Designing an antibody Fv against a Sporomusa MarR regulator

A tyrosine, flanked by proline and aspartate, sits in a loop of the target, a MarR-family DNA-binding transcriptional regulator from Sporomusa. This loop and nearby helices form the binding site. All structures and binding outcomes here are computed, and none has been checked by experiment.

Target sequence: MEIDGLLMHQLFQTTRIISYSLNRYFSPYDLHFSEWGIIITLMEREPMTQRGLAAYLNVEPAAISKSLTRMERKGLIMREVGSDRREKRVFLTEEAKKNYQVWNNIAGEHRKAVLADLDWGKKNEIYQLLKGICQATQQCEEKKQ

Starting Fv: VH: QVQLQESGPGLVAPSQSLSITCTVSGFSLTRYRVNWVRQPPGKGLEWLGMIKTEGGTLYNSALKSRLSISKDNSKSQVFLKMNSLHTDDTARYYCARMDNPKFDYWGQGTTVTVSS VL: DIVLTQSPASLSASVGETVTITCRASGNVIKLVAWYQQKQGKSPQLLVYYASDLADGVPSRFSGSGSGTQYSLKINSLQPDDFGSYYCQHHFLTFTFGGGTKLEIK

Backbone model:
């Protein structure tokens, strides 16, 4: 396998392994990795529509819908009809906000474990390279328009 | 108001199975996790396991092979089953609500004696 | 699995004294530590969670502290009602209790 193929394979594998590992950290707290991504986003950007969440997180609409339904049943989010009444807007509940510090500390400990062997310079280099790949991909999609 | 109440068999023979029911009120099992804890006479507290809001379980690794926790959300009941009892399983058994990150409400407990 | 070592196992003190109970974890528990009081014949009652946050209705003479692997419960100006057993518990990935500390009146 050539280096481009090896690199892309490793990138997808790394993402899947990290997500699975974080999910195991959250499991005792009745939280899923996908729900955590939604919680972080709403802490900063609530309210958001379901479509807005899917777009922001780069996640399929069906996966977001399933996560939001589960989170609503668990009392983590609530939905409210906006003034235009076209789409419901999603908010975190007070219970979710109360628990945020615990979940954020768990996620922080997981990041420390996953990134332990990288100094700041390596982290920043990887971050910039990944941003560049994202931008190049987006440019490819825009040219098709 | 939040309440939990354990109901168990009292006396059970060795090698038999233990079944205890925790009946809850004042909160929904779809919103809160419930834990089981036991305390042998004159000894400390031992966490047994937890049932999560979606029905998944987590167990004390030393007891995992003998434990089963389940619930019925509509009846507001959580069930503990322990197989292959030994006299060392004699204890007071508690259920407790978890309001992350704390066990904020406890039942009064039920005593189970394992004796031939 | 993370083990909690609680010390001392027993402690005698007089009303009005200040006591400290310690809880050492075999690994980092990231402040996910709770403290309970248990009076003889009663269910445990939560005192402290998240290492230092007081539960509702708990007097301010109780305080928790710590980080990483080292945690403490401090009781200022002991009252007669404070005598009993005390347990620490961590909530990091599992929910293990310490061995307990029996606090007796001198």
């Amino acid at each position: 396998m050539e280096i481009d193929g090896l690199l892309m394979h490793q990138l997808f594998q790394t993402t899947r392994i990290i997500s699975y590992s974080l999910n195991r950290y959250f499991s005792p707290y009745d939280l899923h990795f996908s729900e955590w991504g939604i919680i972080i986003t709403l802490m900063e950007r609530e309210p958001m529509t379901q479509r807005g969440l899917a777009a922001y997180l780069n996640v399929e609409p069906a996966a977001i819908s399933k996560s939001l339904t589960r989170m609503e049943r668990k009392g983590l989010i609530m939905r409210e009809v906006g003034s235009d009444r076209r789409e419901k807007r999603v908010f975190l509940t007070e219970e979710a906000k109360k628990n945020y510090q615990v979940w954020n500390n768990i996620a922080g400990e997981h990041r420390k474990a996953v990134l332990a062997d990288l100094d700041w310079g390596k982290k920043n280099e990887i971050y910039q390279l990944l941003k560049g790949i994202c931008q190049a991909t987006q440019q490819c999609e825009e040219k098709k328009q | 108001q939040v309440q939990l109440q354990e109901s168990g068999p009292g006396l059970v023979a060795p090698s038999q199975s233990l079944s205890i029911t925790c009946t809850v009120s004042g909160f929904s099992l779809t919103r809160y996790r419930v834990n089981w804890v036991r305390q042998p006479p004159g000894k400390g507290l031992e966490w047994l396991g937890m049932i999560k809001t979606e029905g998944g379980t987590l167990y004390n690794s030393a007891l995992k092979s003998r434990l089963s926790i389940s619930k019925d959300n509509s009846k507001s009941q959580v069930f503990l089953k322990m197989n292959s009892l030994h006299t060392d399983d004699t204890a007071r058994y508690y259920c407790a609500r978890m309001d992350n990150p704390k066990f904020d409400y406890w039942g009064q407990g039920t005593t189970v004696t394992v004796s031939s | 699995d993370i083990v909690l070592t609680q010390s001392p196992a027993s402690l005698s003190a007089s009303v009005g004294e200040t006591v400290t109970i310690t809880c050492r974890a075999s690994g980092n528990v990231i402040k996910l530590v709770a403290w309970y009081q248990q009076k003889q014949g009663k269910s445990p009652q939560l005192l402290v969670y998240y290492a230092s946050d007081l539960a509702d209705g708990v007097p301010s003479r109780f305080s928790g502290s710590g980080s990483g692997t080292q945690y403490s419960l401090k009781i200022n100006s002991l009252q007669p009602d404070d005598f009993g057993s005390y347990y620490c518990q961590h909530h990091f990935l599992t929910f293990t209790f310490g061995g307990g500390t029996k606090l007796e009146i001198k």

Numbering runs sequentially along each chain, without an antibody scheme. Initially, the heavy chain meets the target loop at Pro28, Tyr29 and Asp30, while the light chain reaches Pro28, Tyr29 and helical residues including Tyr25 and Asn105. Each mutant is made from the parent, the best design so far.

Light-chain p.Leu93Ile, in CDR-L3, is predicted to bind worse than the parent. The leucine rests against target Tyr25, and its backbone hydrogen-bonds to Tyr29. Isoleucine branches closer to the backbone and might disturb that arrangement, but the mutant cannot be placed reliably enough to tell.

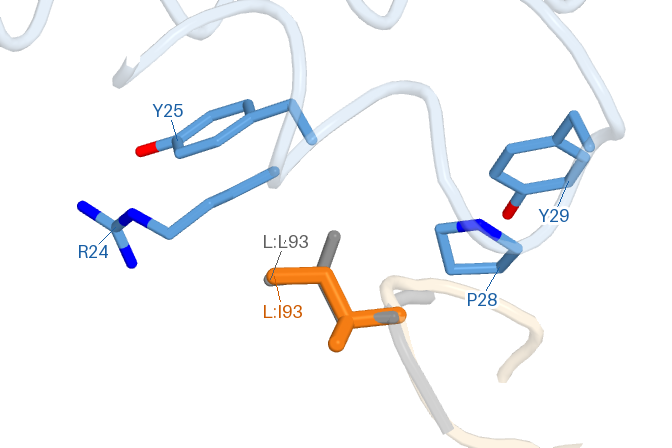
Light-chain p.Leu93Ile, with the old side chain gray, the new one orange, and target Arg24, Tyr25, Pro28 and Tyr29 blue. Here and below, any dashes link polar atoms that lie close in one sampled model; the description keeps to bonds found in a majority of the models.

Heavy-chain p.Arg33Tyr, in CDR-H1, is expected to give a weaker binder. Arginine hydrogen-bonds to the backbone of target Pro28 and lies against Tyr29 and Asp30. A rigid, neutral ring may suit this acidic spot less well, although the mutant's pose is uncertain. Arginine stays.

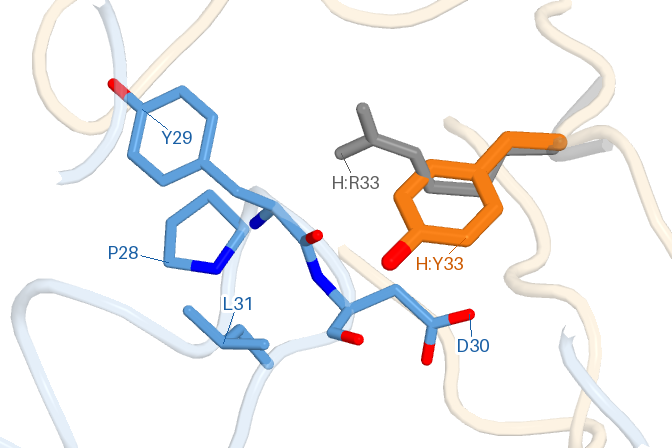
Heavy-chain p.Arg33Tyr, overlaid on the parent's pose, with target Pro28, Tyr29 and Asp30.

Light-chain p.His91Ser, in CDR-L3, is predicted to boost binding, and this mutant becomes the parent. Both residues hydrogen-bond to target Tyr29 through their backbone, while light-chain Leu32 loses contact with target Val102. The contacts do not explain the gain; perhaps the smaller serine eases crowding beside the tyrosine.

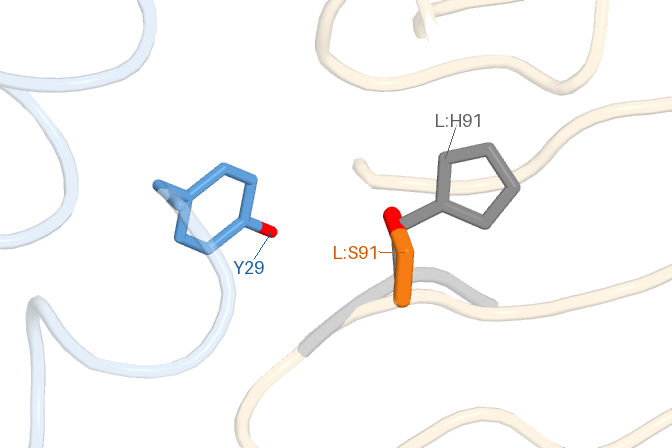
Light-chain p.His91Ser beside target Tyr29.

Heavy-chain p.Arg33Met/p.Lys52Thr/p.Pro101Leu with light-chain p.Phe92Ala is predicted to destabilize the complex severely and is dropped. In the parent, heavy-chain Arg33 and Lys52 hydrogen-bond to target Pro28 and Ser27 respectively, heavy-chain Pro101 meets target Val102, and light-chain Phe92 only grazes target Tyr25 and Tyr29. Removing positive charges near target Asp30 is a plausible cost, but with no dependable pose and simultaneous changes, blame cannot be assigned.

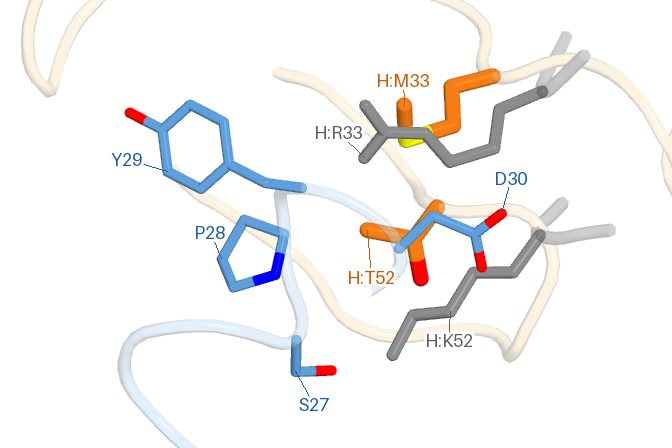
Heavy-chain p.Arg33Met/p.Lys52Thr with target Ser27, Pro28, Tyr29 and Asp30.

Heavy-chain p.Thr53Ser, in CDR-H2, is computed to be favorable and is carried forward. Serine retains the hydroxyl, and both backbone and side chain still hydrogen-bond to target Asp30, while its packing shifts from Asp30 to Lys74. Heavy-chain Pro101 now touches target Tyr29, and light-chain Leu32 reaches target Ile106, so the benefit may come from a resettling of the interface.

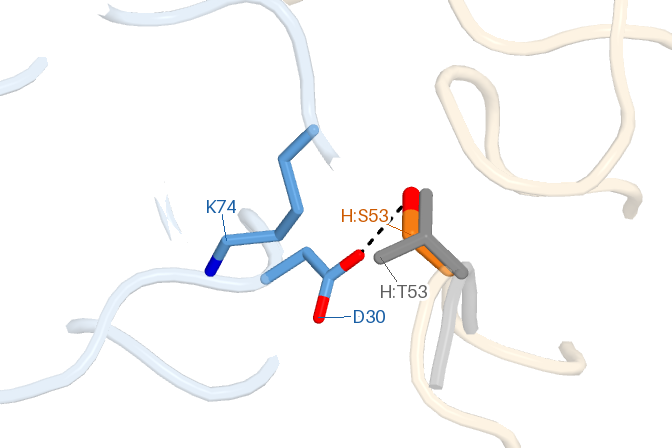
Heavy-chain p.Thr53Ser with target Asp30 and Lys74.

Heavy-chain p.Met98Phe, in CDR-H3, is predicted to stabilize the complex, giving a new parent. Either side chain lies against target Tyr29, but a flat aromatic ring probably offers the tyrosine a firmer surface than flexible methionine does. Heavy-chain Arg33 also gains a salt bridge to target Asp30.

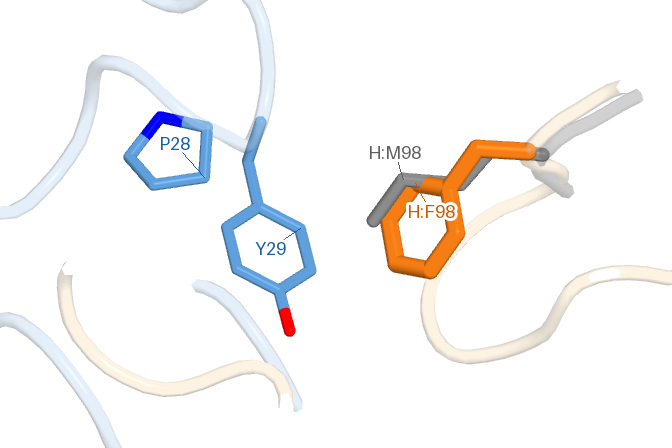
Heavy-chain p.Met98Phe near target Pro28 and Tyr29.

Heavy-chain p.Arg33Lys leaves predicted binding about the same, so the parent stands. Lysine gives up the salt bridge to target Asp30 but remains against that residue and adds contact with Tyr29. The positive charge is conserved, and the added packing may offset the loss.

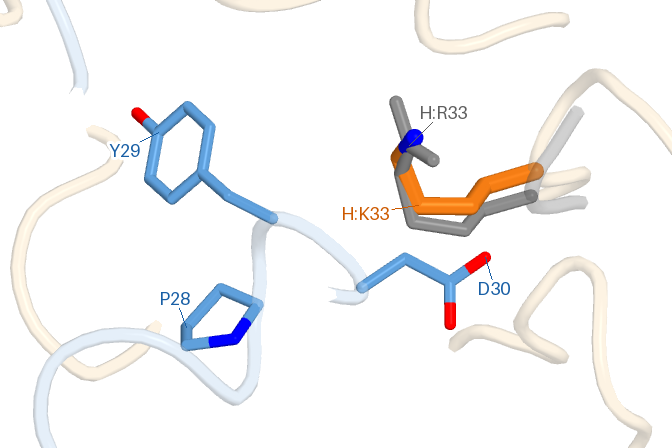
Heavy-chain p.Arg33Lys with target Pro28, Tyr29 and Asp30.

Light-chain p.Leu32Tyr, in CDR-L1, is expected to make a much weaker binder and is discarded. Leucine makes a hydrophobic contact with target Ile106 on a helix. The mutant yields no trustworthy pose, but one inference is that this space cannot accommodate a longer ring with a polar tip.

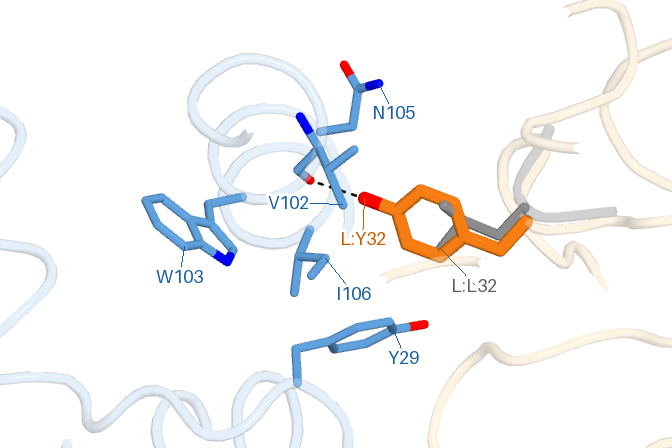
Light-chain p.Leu32Tyr with target Tyr29, Val102, Trp103, Asn105 and Ile106.

Heavy-chain p.Phe98Leu is predicted to diminish binding sharply, so phenylalanine remains. Whereas the ring lies against target Tyr29, leucine makes no lasting target contact. Heavy-chain Asn100 also loses Tyr29, and heavy-chain Arg33 loses its salt bridge to target Asp30. Gains elsewhere, including a salt bridge from heavy-chain Glu54 to target Lys74, evidently do not compensate. Since methionine also reaches the tyrosine, length and shape seem to matter beyond hydrophobicity.

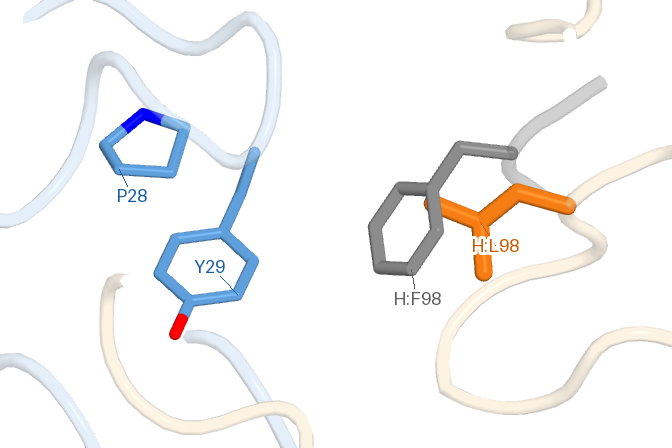
Heavy-chain p.Phe98Leu near target Pro28 and Tyr29.

Heavy-chain p.Arg33Lys/p.Ser53Thr/p.Asp104Ala with light-chain p.Leu93Ile is predicted to bind better and becomes the parent. Heavy-chain Lys33 trades the salt bridge for packing across target Pro28, Tyr29 and Asp30, and the restored Thr53 keeps the hydrogen bonds to target Asp30. Light-chain Ile93 meets target Tyr25 as leucine does. Heavy-chain position 104, in CDR-H3, has no persistent target contact before or after. Elsewhere, light-chain Leu32 gains target Tyr29, and heavy-chain Asp99 no longer sits close to the similarly charged target Glu95.

No single mutation can take the credit. Tried alone in earlier parents, the lysine makes no difference, the isoleucine is computed to be unfavorable, and threonine trails serine; the alanine is never isolated. A substitution's effect may depend on its companions.

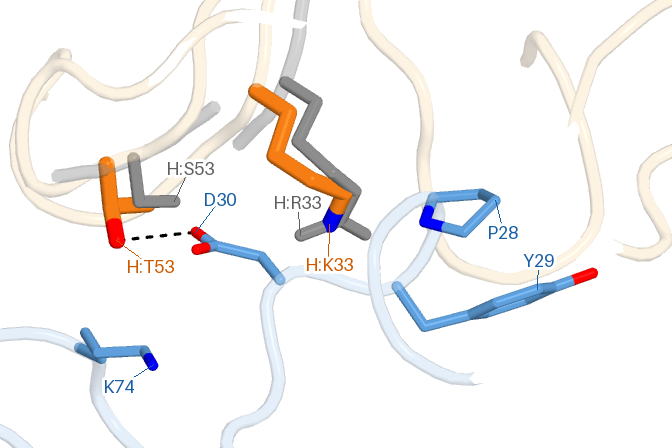
Heavy-chain p.Arg33Lys/p.Ser53Thr with target Pro28, Tyr29, Asp30 and Lys74.

Light-chain p.Asp53Asn, in CDR-L2, is computed to be roughly neutral and is not kept. Neither the acid nor the amide consistently touches the target, which probably explains why removing the charge matters little.

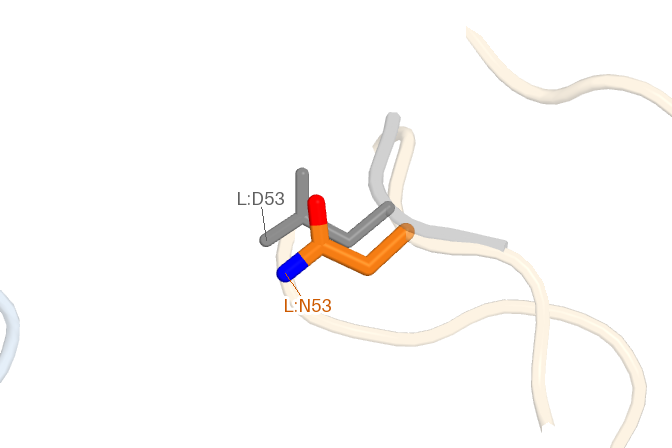
Light-chain p.Asp53Asn, with no target residue near enough to draw.

Heavy-chain p.Asn100Trp, in CDR-H3, is computed to be unfavorable, leaving the parent in place. Tryptophan preserves asparagine's contact with target Tyr29 and adds Val102. However, heavy-chain Phe98 and Pro101 both lose Tyr29, and heavy-chain Arg31 loses target Gly75. The bulky indole appears to gain its contact at its neighbours' expense.

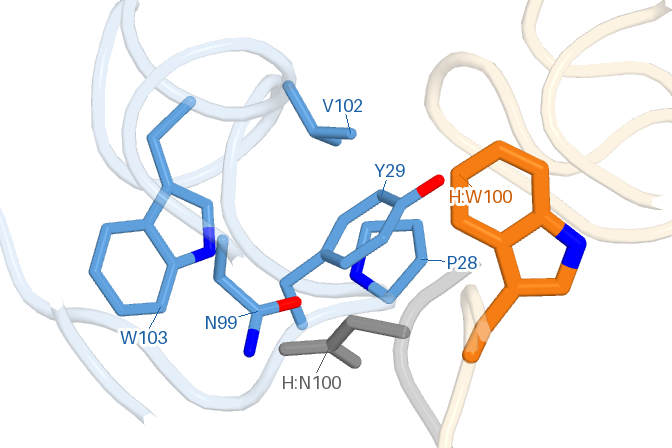
Heavy-chain p.Asn100Trp with target Tyr29, Asn99, Val102 and Trp103.

Light-chain p.Lys31Asn, in CDR-L1, is predicted to bind about as well as the parent, which is retained. Although the adjacent light-chain Ile30 and Leu32 engage the target, neither lysine nor asparagine does so steadily, suggesting that this side chain contributes little.

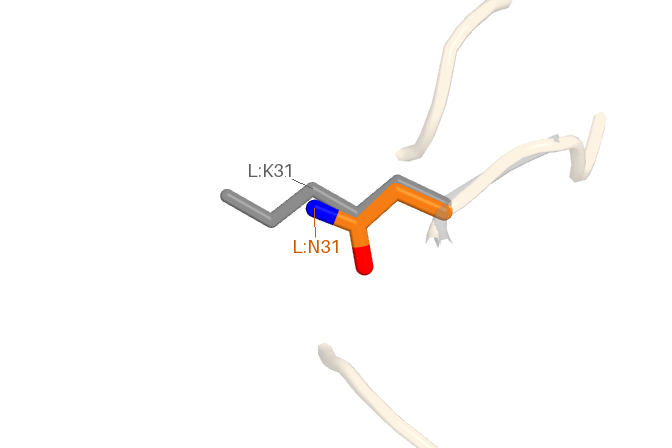
Light-chain p.Lys31Asn, with the target too distant to appear.

Heavy-chain p.Met50Thr/p.Lys52Asn/p.Thr53Glu with light-chain p.Tyr50His is predicted to bind far worse and is set aside. In the parent's CDR-H2, Met50 covers target Pro28, Lys52 hydrogen-bonds to target Ser27, and Thr53 to target Asp30. Light-chain Tyr50 lies along target Gln101 and Val102 and hydrogen-bonds to Asn105. Glutamate could repel Asp30, and the shorter replacements could fall short of their partners, but no reliable pose emerges and the effects cannot be separated.

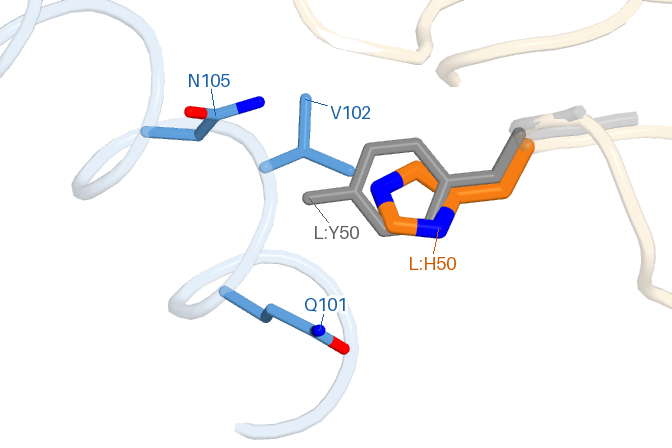
Light-chain p.Tyr50His, overlaid on the parent's pose, with target Gln101, Val102 and Asn105.

The best design overall carries heavy-chain p.Arg33Lys/p.Met98Phe/p.Asp104Ala and light-chain p.His91Ser/p.Leu93Ile, with heavy-chain position 53 back at threonine. It is predicted to bind far better than the starting Fv, and its interface is modelled with confidence.

Final Fv: VH: QVQLQESGPGLVAPSQSLSITCTVSGFSLTRYKVNWVRQPPGKGLEWLGMIKTEGGTLYNSALKSRLSISKDNSKSQVFLKMNSLHTDDTARYYCARFDNPKFAYWGQGTTVTVSS VL: DIVLTQSPASLSASVGETVTITCRASGNVIKLVAWYQQKQGKSPQLLVYYASDLADGVPSRFSGSGSGTQYSLKINSLQPDDFGSYYCQHSFITFTFGGGTKLEIK

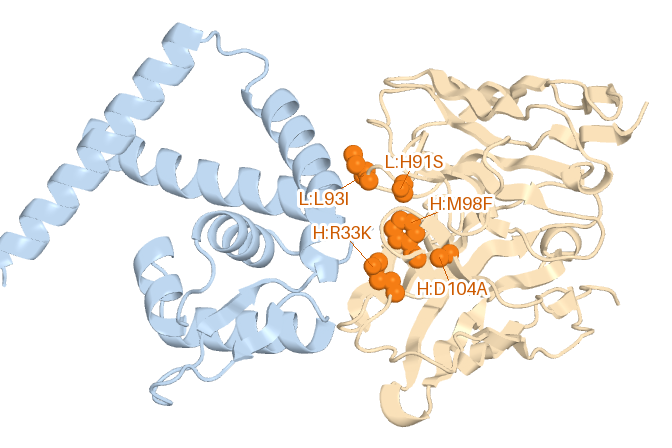
The final complex, with the target pale blue, the binder pale orange, and side chains that differ from the start as orange spheres.

The predictions favor a binder that surrounds target Tyr29 without crowding it: phenylalanine at heavy-chain 98, compact residues at heavy-chain 100 and 101, a small hydrogen-bonding serine at light-chain 91, and leucine at light-chain 32, which also meets target Ile106. Around target Asp30 they favor a positive side chain at heavy-chain 33 and a small hydroxyl at heavy-chain 53. The preferred design also keeps heavy-chain Met50 and Lys52 against target Pro28 and Ser27, and light-chain Tyr50 against target Asn105, though these are only varied in groups.

The models argue against tyrosine at heavy-chain 33 or light-chain 32, leucine at heavy-chain 98, tryptophan at heavy-chain 100 and, less certainly, an acidic side chain facing target Asp30.